Q: What is the target, and where does the binder sit? These are the starting sequences.

Target: MDIKEFVLNITEKHGTTNPFEIAKNKEIIVLYEDLGNTLGFYNTYKRIKFIHINNQIDETTQRFVCAHELGHAVLHPKANTPFLRNQTFFSVDRLEIEANTFAVELLLTDEMIATYEDTRLSIQEVAEIYGVPGGFARLKTYKNN

Antibody Fv: VH: QVQLQESGPGLVKPSETLSLTCTVSGFSISKFYWHWVRQAPGKGLEWLGVISFFGFTNYNTPFTSRLTISVDTSKNQFSLKLSSVTAADTAVYYCARGLPTYIDHWGQGTLVTVSS VL: EIVLTQSPDFQSVTPKEKVTITCRASQSVSKYLHWYQQKPDQSPKLLIKHVSESLSGIPSRFSGSGSGTDFTLTINSLEAEDAATYYCQQSENFQLTFGQGTKLEIK

Here is the predicted structure of the unmutated complex.
Amino acid sequence: MDIKEFVLNITEKHGTTNPFEIAKNKEIIVLYEDLGNTLGFYNTYKRIKFIHINNQIDETTQRFVCAHELGHAVLHPKANTPFLRNQTFFSVDRLEIEANTFAVELLLTDEMIATYEDTRLSIQEVAEIYGVPGGFARLKTYKNN
Amino acid sequence: QVQLQESGPGLVKPSETLSLTCTVSGFSISKFYWHWVRQAPGKGLEWLGVISFFGFTNYNTPFTSRLTISVDTSKNQFSLKLSSVTAADTAVYYCARGLPTYIDHWGQGTLVTVSS
Amino acid sequence: EIVLTQSPDFQSVTPKEKVTITCRASQSVSKYLHWYQQKPDQSPKLLIKHVSESLSGIPSRFSGSGSGTDFTLTINSLEAEDAATYYCQQSENFQLTFGQGTKLEIK
């Protein structure tokens, strides 16, 4: 599956890259609660999809978490894998890698990166501007020209 | 090419609200992060807080109850309000552009004196 | 709160000498350590980001090194124009703090 192409289709369909707005349009309920060491998780209850976001983390991280859990909601609707604070950038869990790739492609578009072309910022720095942890910037994919 | 210019009253009475505006030219405020830093006379630099182009704010912990940073994208400006000021708030106030983690462009600074 | 302690607070130096300024963090700041120069009556200017990455237009005589809690700014051959106050700054927890500053004067 080409996650970048999937994200581009979702972005076009909903007219936004905002993960909270996409979740709303997909009738996914976003909840905020103290989750301790868990950043967030996705689950289904009585056929309703829920994204749970730790209310003890900063708003920038919450945006990335929302995008990550939205990735589970659209790519892995039956998964119940929590997103832990200490998750490494080198996770071998395929579902988590795909959710992180979804979040990176949603939040850090090629157009956004191109906007900073003249600033000489690294891809990690541009990612951080958009609330993507810099270590996840390596998940970004590019098409050949 | 990026230019930042602070503006606002240079004199503020104790217990009142210090209010400053930063006008950004040569660059869109809808990118990057927008910081406020101050420097009391003869002292070092003190970070106050930042606002992202999303409107998300992060304040230096001691200032969270008194500080508001906001952005007006239509005017390409962002602003600082610091309530309940005392003489200890007398400083040169800098607006600045940067990332969440460092500052790459600074305004000229404006002295604000808190005095009766 | 992460405290940055610079050393020395003040140094009077002769042109062409090597100058070393240290910054010690109260806990690890990883690579989120940056250096600024502030000349008299001027705004600060970013010299080095991420410990050792020089900005465009910064003279090659400025270099940074270190890791974890101990960091160093080096000026390999001091010029008269380098008379300034130097600040380190960290941002590990998105709470930016500055060192107290190191003032360099030229003899």

A: The target is the metallopeptidase ImmA. Its site is mostly helical, with a hydrophobic patch of Tyr116, Leu121, Ile129 and Tyr130, the acidic pair Glu125 and Glu128, and a polar stretch including Glu59, Thr60 and Arg63. The VH loops cover most of it, while VL meets the acidic pair. Numbering runs sequentially along each chain. Every structure and binding effect here is computed rather than measured.

Q: The first round is VH Thr57Met, in CDR-H2. What happens?

A: Predicted affinity is much lower than for the starting design. Thr57 only grazes the target's Glu59, and the methionine variant cannot be placed reliably, so the contacts do not explain the drop.

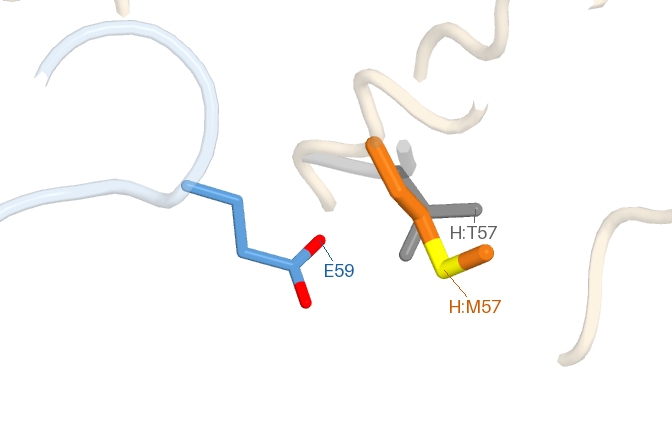
VH Thr57Met overlaid on the earlier pose near target Glu59, with the old side chain gray, the new one orange and target residues blue. Each close-up shows one of several predicted models, with close polar atoms joined by dashes; the text goes by what most predictions agree on, which may be fewer bonds.

Q: What about VH Leu99Asn, in CDR-H3?

A: It lowers predicted affinity sharply. Leu99 rests against the target's Leu121, Glu125 and Ile129, while the variant has no dependable binding geometry. A polar amide is probably a poor substitute beside the target's two aliphatic side chains.

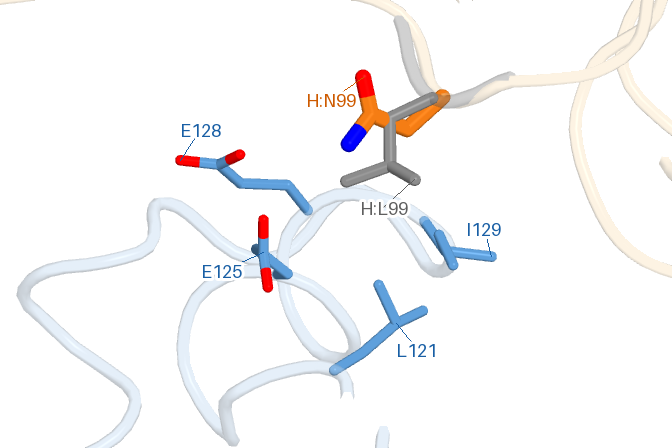
VH Leu99Asn overlaid on the earlier pose, with target Leu121, Glu125, Glu128 and Ile129.

Q: How does VH Lys31Leu, in CDR-H1, fare?

A: Predicted affinity is lower. Lys31 lies against the target's Thr115 and Tyr116, and where leucine would sit is uncertain. Lysine's flexible chain and charged tip may suit this spot better than a branched hydrocarbon.

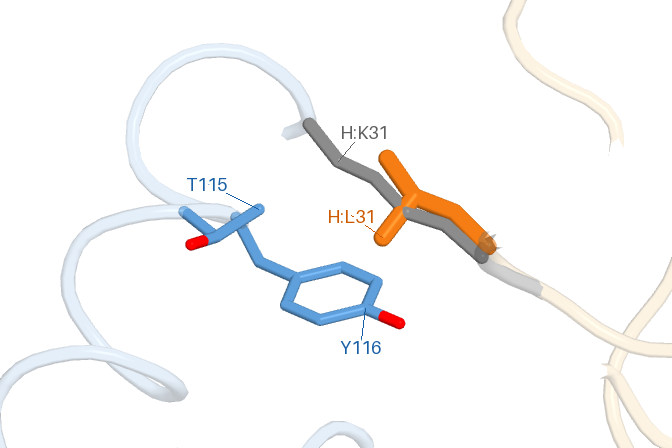
VH Lys31Leu beside target Thr115 and Tyr116.

Q: And VH Tyr102Asn, in CDR-H3?

A: This round gives much lower predicted affinity. Tyr102 both leans on the target's Glu125 and hydrogen bonds to it. The variant's contacts are unresolved, but asparagine, though able to hydrogen bond, plausibly lacks the reach and broad surface of the ring.

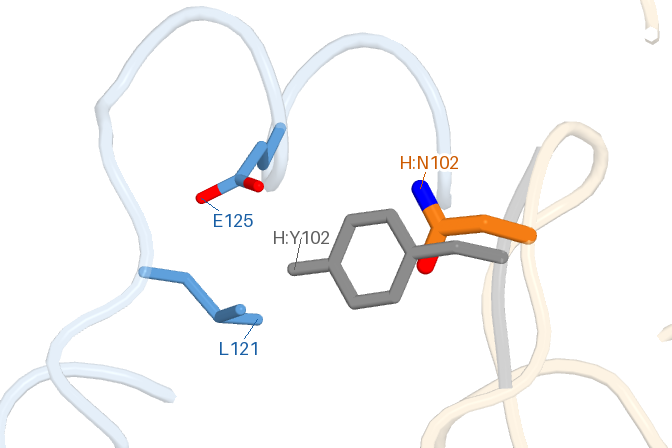
VH Tyr102Asn with target Leu121 and Glu125.

Q: What does VH Phe56His do in CDR-H2?

A: Predicted affinity falls a long way. Phe56 lies against the target's Glu59 and Arg63, whose side chains offer nonpolar stems despite their charged ends. Histidine yields no trustworthy placement, which suggests that a smaller, more polar ring cannot stand in.

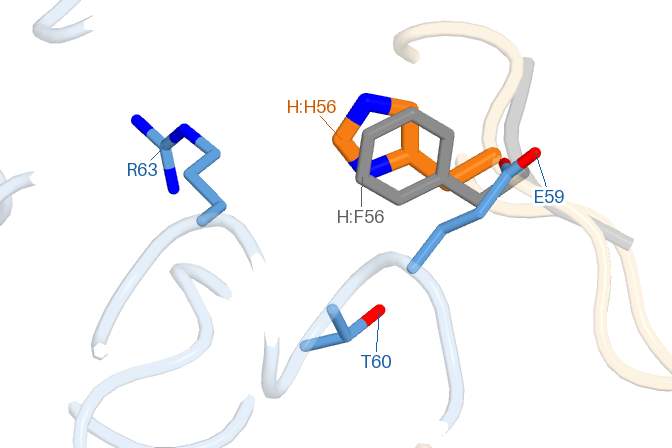
VH Phe56His with target Glu59, Thr60 and Arg63.

Q: What comes of pairing mutations in CDR-H1 and CDR-H3, as VH Tyr33Met + Leu99Arg?

A: The pair has far lower predicted affinity. Tyr33 touches the target's Ile129 and hydrogen bonds to its backbone, while Leu99 meets target Leu121, Glu125 and Ile129. Neither replacement can be located with confidence. Methionine lacks the hydroxyl and arginine brings charge to a largely hydrophobic spot, so either could be responsible.

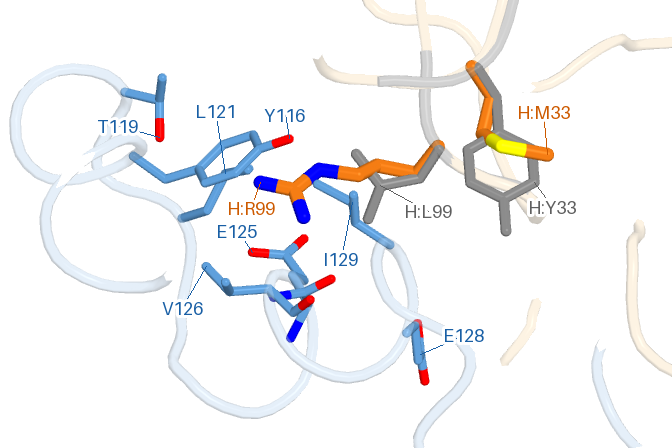
VH Tyr33Met + Leu99Arg overlaid on the earlier pose, with target residues including Leu121, Glu125, Glu128 and Ile129.

Q: How does VH Phe56Ser compare with the current lead?

A: Its predicted affinity is lower than that of the lead, still the starting design. The ring that meets target Glu59 and Arg63 is gone, and the new arrangement is unclear. Tiny serine costs less than histidine, so lost bulk cannot be the whole explanation.

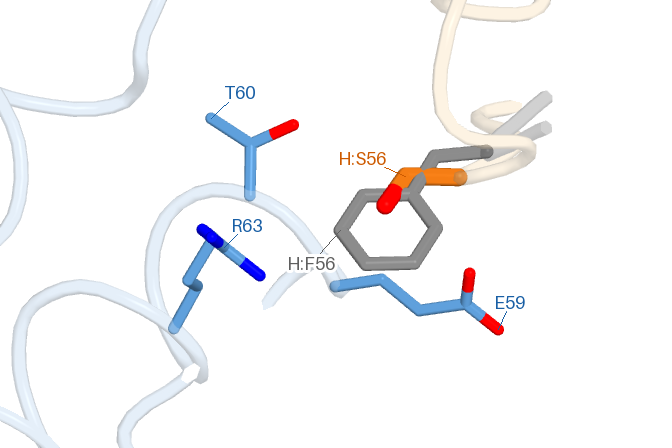
VH Phe56Ser near target Glu59, Thr60 and Arg63.

Q: What is the result of VH Lys31Thr?

A: Much lower predicted affinity. Threonine may be too short to reproduce lysine's contact with target Thr115 and Tyr116, though there is no reliable model of the complex to confirm that.

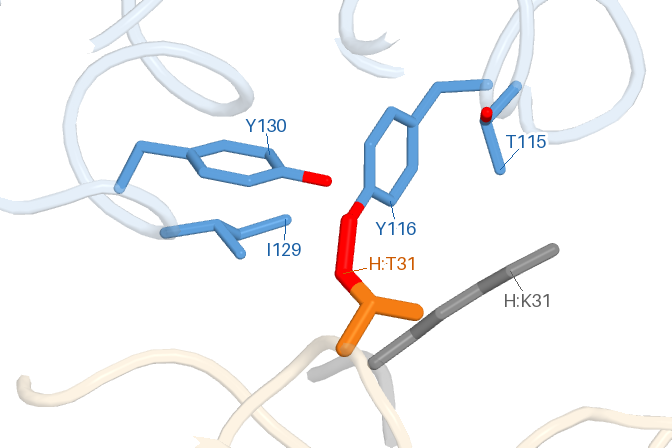
VH Lys31Thr with target Thr115, Tyr116, Ile129 and Tyr130.

Q: And VH Lys31Ile?

A: Here too predicted affinity is far lower, and what replaces the contact with target Thr115 and Tyr116 is unknown. Isoleucine and threonine both branch next to the backbone, which might explain why they fare worse than leucine.

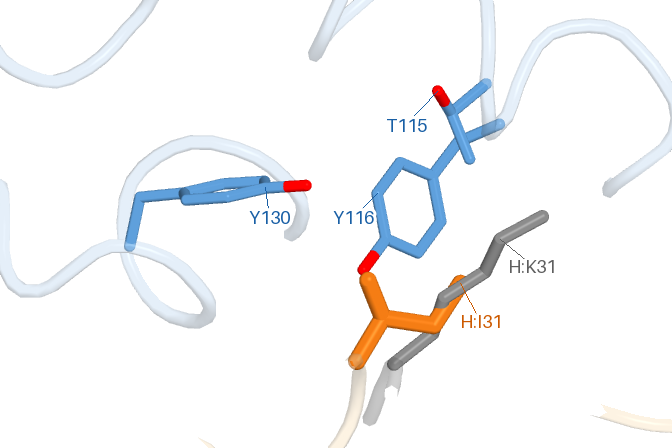
VH Lys31Ile with target Thr115, Tyr116 and Tyr130.

Q: On the other chain, what does VL Lys31Asn do in CDR-L1?

A: Predicted affinity is higher, and this becomes the current lead. The lysine just brushes the target's Gln124, and asparagine makes no lasting target contact. Elsewhere, VH Phe54 loses its contact with target Arg63. These changes do not account for the gain.

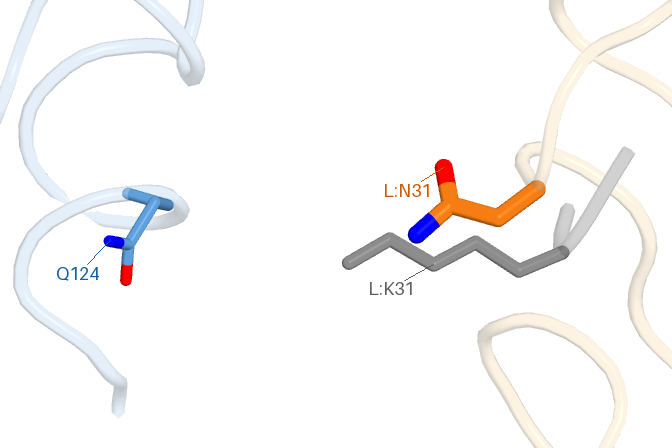
VL Lys31Asn near target Gln124.

Q: What happens when VH Phe53Leu, in CDR-H2, is added?

A: Predicted affinity is much higher, so the mutation is carried forward. Leucine nestles against the target's Ile129 and Tyr130, just as phenylalanine does. The differences appear nearby: the VH Lys31 backbone gains a hydrogen bond to target Tyr116, VH Phe54 regains target Arg63, and VH Phe56 reaches target Thr60. A smaller hydrophobic side chain may let the loops settle more closely onto the site.

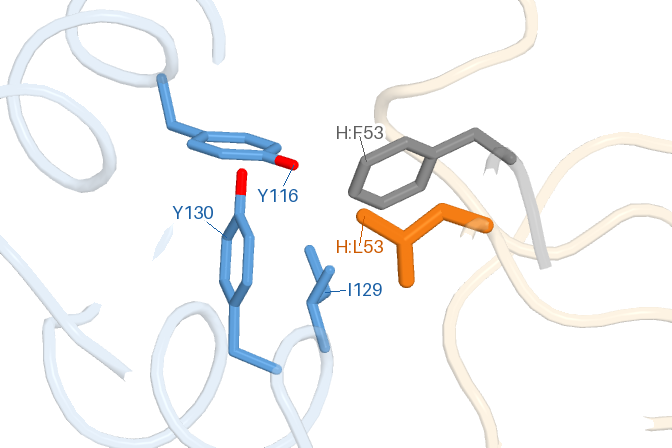
VH Phe53Leu with target Tyr116, Ile129 and Tyr130.

Q: How about VH Leu53Phe + Phe56Gln?

A: Together they leave predicted affinity far below the current lead's. The restored Phe53 still meets target Ile129 and Tyr130, but Gln56 only skims target Glu59 and Arg63, whereas Phe56 lies against both and Thr60. Undoing Leu53 could explain a large drop alone, so glutamine's share is unknown.

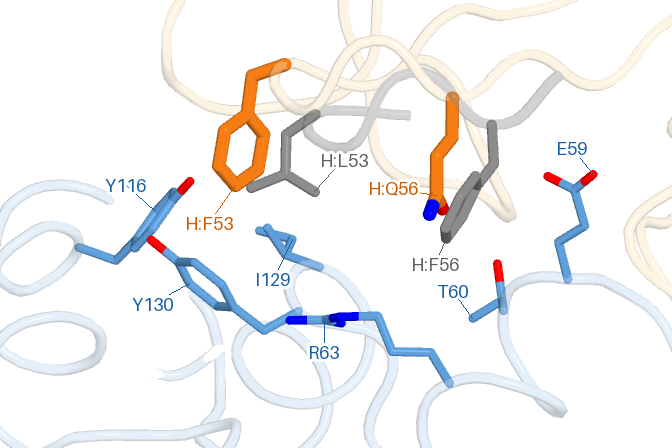
VH Leu53Phe + Phe56Gln with target Glu59, Thr60, Arg63, Tyr116, Ile129 and Tyr130.

Q: What about VH Ser52Asn + VL Gln95Pro, in CDR-H2 and CDR-L3?

A: This round raises predicted affinity, and both mutations join the current lead. VH Ser52 has no persistent target contact, whereas the longer asparagine hydrogen bonds to the target's Thr60. VL position 95 has no stable contact with either residue in place. The new bond is a plausible cause, but proline could also help by stiffening its loop, and neither mutation is tested alone.

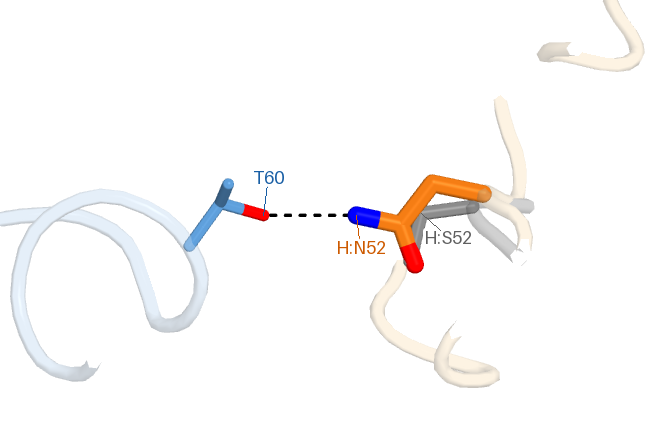
VH Ser52Asn beside target Thr60.

Q: What does VH Lys31Asp do to that design?

A: It makes predicted affinity much lower. Aspartate still touches the target's Tyr116, but the hydrogen bond from the binder's backbone to that residue disappears. With leucine, threonine and isoleucine also unfavorable, the position seems to prefer lysine's length, its positive charge, or both.

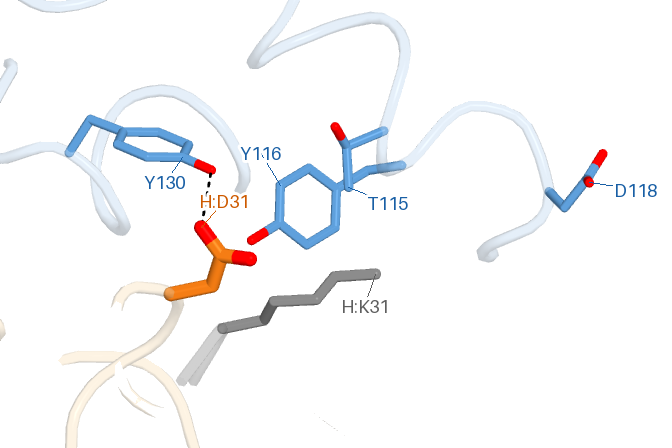
VH Lys31Asp with target Thr115, Tyr116, Asp118 and Tyr130.

Q: And next door in CDR-H1, VH Phe32Ile?

A: Predicted affinity is about the same, and the current lead stays. Phe32 contacts the target's Tyr116 and Leu121, while isoleucine meets Ile129 instead. VH Lys31 also stops resting against target Tyr116, and VH Pro100 against target Ile129. The hydrophobic patch appears to tolerate some rearrangement.

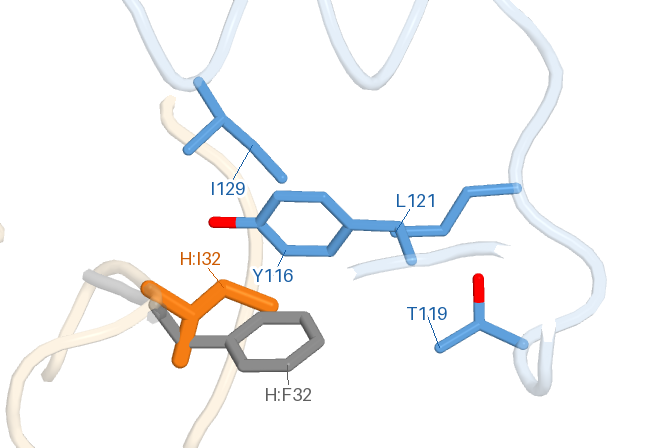
VH Phe32Ile with target Tyr116, Thr119, Leu121 and Ile129.

Q: How does VH Leu53Ile turn out?

A: It leaves predicted affinity essentially unchanged, so leucine is retained. Both isomers sit against target Ile129 and Tyr130, consistent with this spot suiting a medium aliphatic side chain. VH Tyr33 gains a hydrogen bond to the backbone of target Glu128, with no evident net benefit.

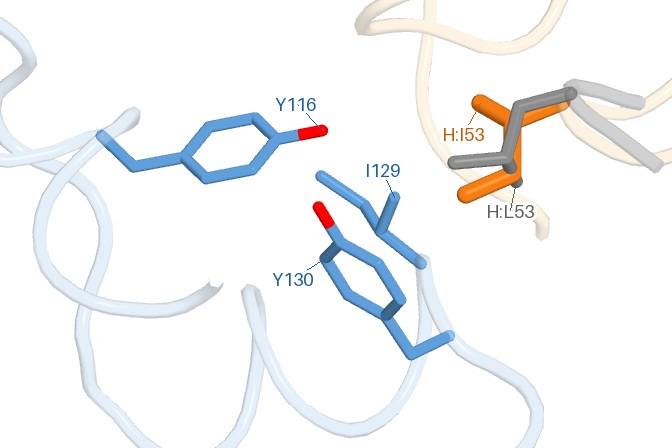
VH Leu53Ile with target Tyr116, Ile129 and Tyr130.

Q: What about VH Asn58Gln, in CDR-H2?

A: Predicted affinity holds roughly level, and the mutation is not kept. Either amide makes only glancing contact with the target's Asp58, so the extra length seems to add nothing.

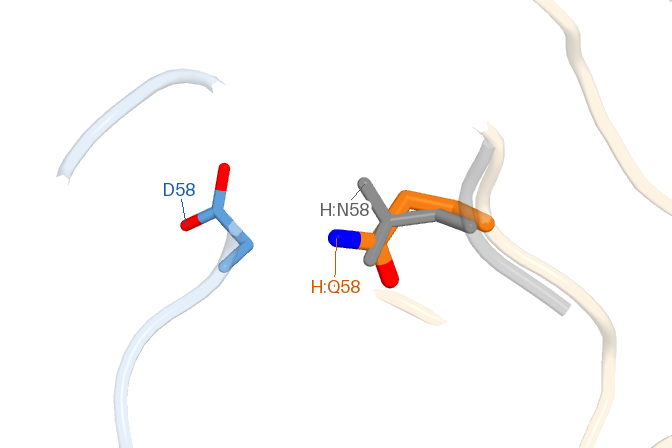
VH Asn58Gln near target Asp58.

Q: Which design is best overall?

A: The one carrying VH Ser52Asn + Phe53Leu and VL Lys31Asn + Gln95Pro. Its predicted affinity is much higher than the starting design's, and its interface is modelled with confidence.

Its sequence: VH: QVQLQESGPGLVKPSETLSLTCTVSGFSISKFYWHWVRQAPGKGLEWLGVINLFGFTNYNTPFTSRLTISVDTSKNQFSLKLSSVTAADTAVYYCARGLPTYIDHWGQGTLVTVSS VL: EIVLTQSPDFQSVTPKEKVTITCRASQSVSNYLHWYQQKPDQSPKLLIKHVSESLSGIPSRFSGSGSGTDFTLTINSLEAEDAATYYCQQSENFPLTFGQGTKLEIK

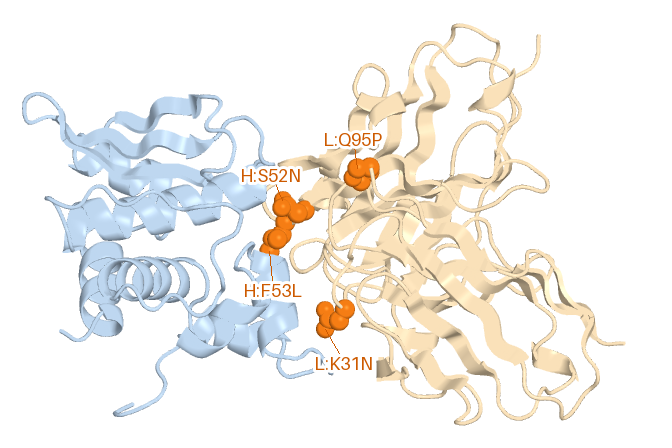
The whole final complex, with the target pale blue, the binder pale orange and side chains that differ from the start as orange spheres.

Q: So what does this target want from a binder?

A: The predictions favor hydrophobic cover of the right size over the target's Leu121, Ile129 and Tyr130. That means leucine at VH 99, and leucine or isoleucine rather than phenylalanine at VH 53, while VH 32 accepts phenylalanine or isoleucine. They also favor lysine at VH 31 against target Tyr116, phenylalanine at VH 56 against target Glu59 and Thr60, and tyrosine at VH 102 bonded to target Glu125. Asparagine is preferred to lysine at VL 31, and VH Asn52, which bonds to target Thr60, is favored together with VL Pro95.

Other modelled contacts are never tested individually. VH Tyr33 hydrogen bonds to the backbone of target Ile129, and VH Phe54 lies against target Arg63 and Tyr130. At the target's acidic pair, VL Tyr32 hydrogen bonds to Glu128, while Glu125 touches VL His50 and forms a salt bridge with VL framework residue Lys49.

The predictions argue against polar replacements at VH 56 or 99, shortening VH Lys31 or Tyr102, and methionine at VH 57, where even a residue with little target contact proves costly to change.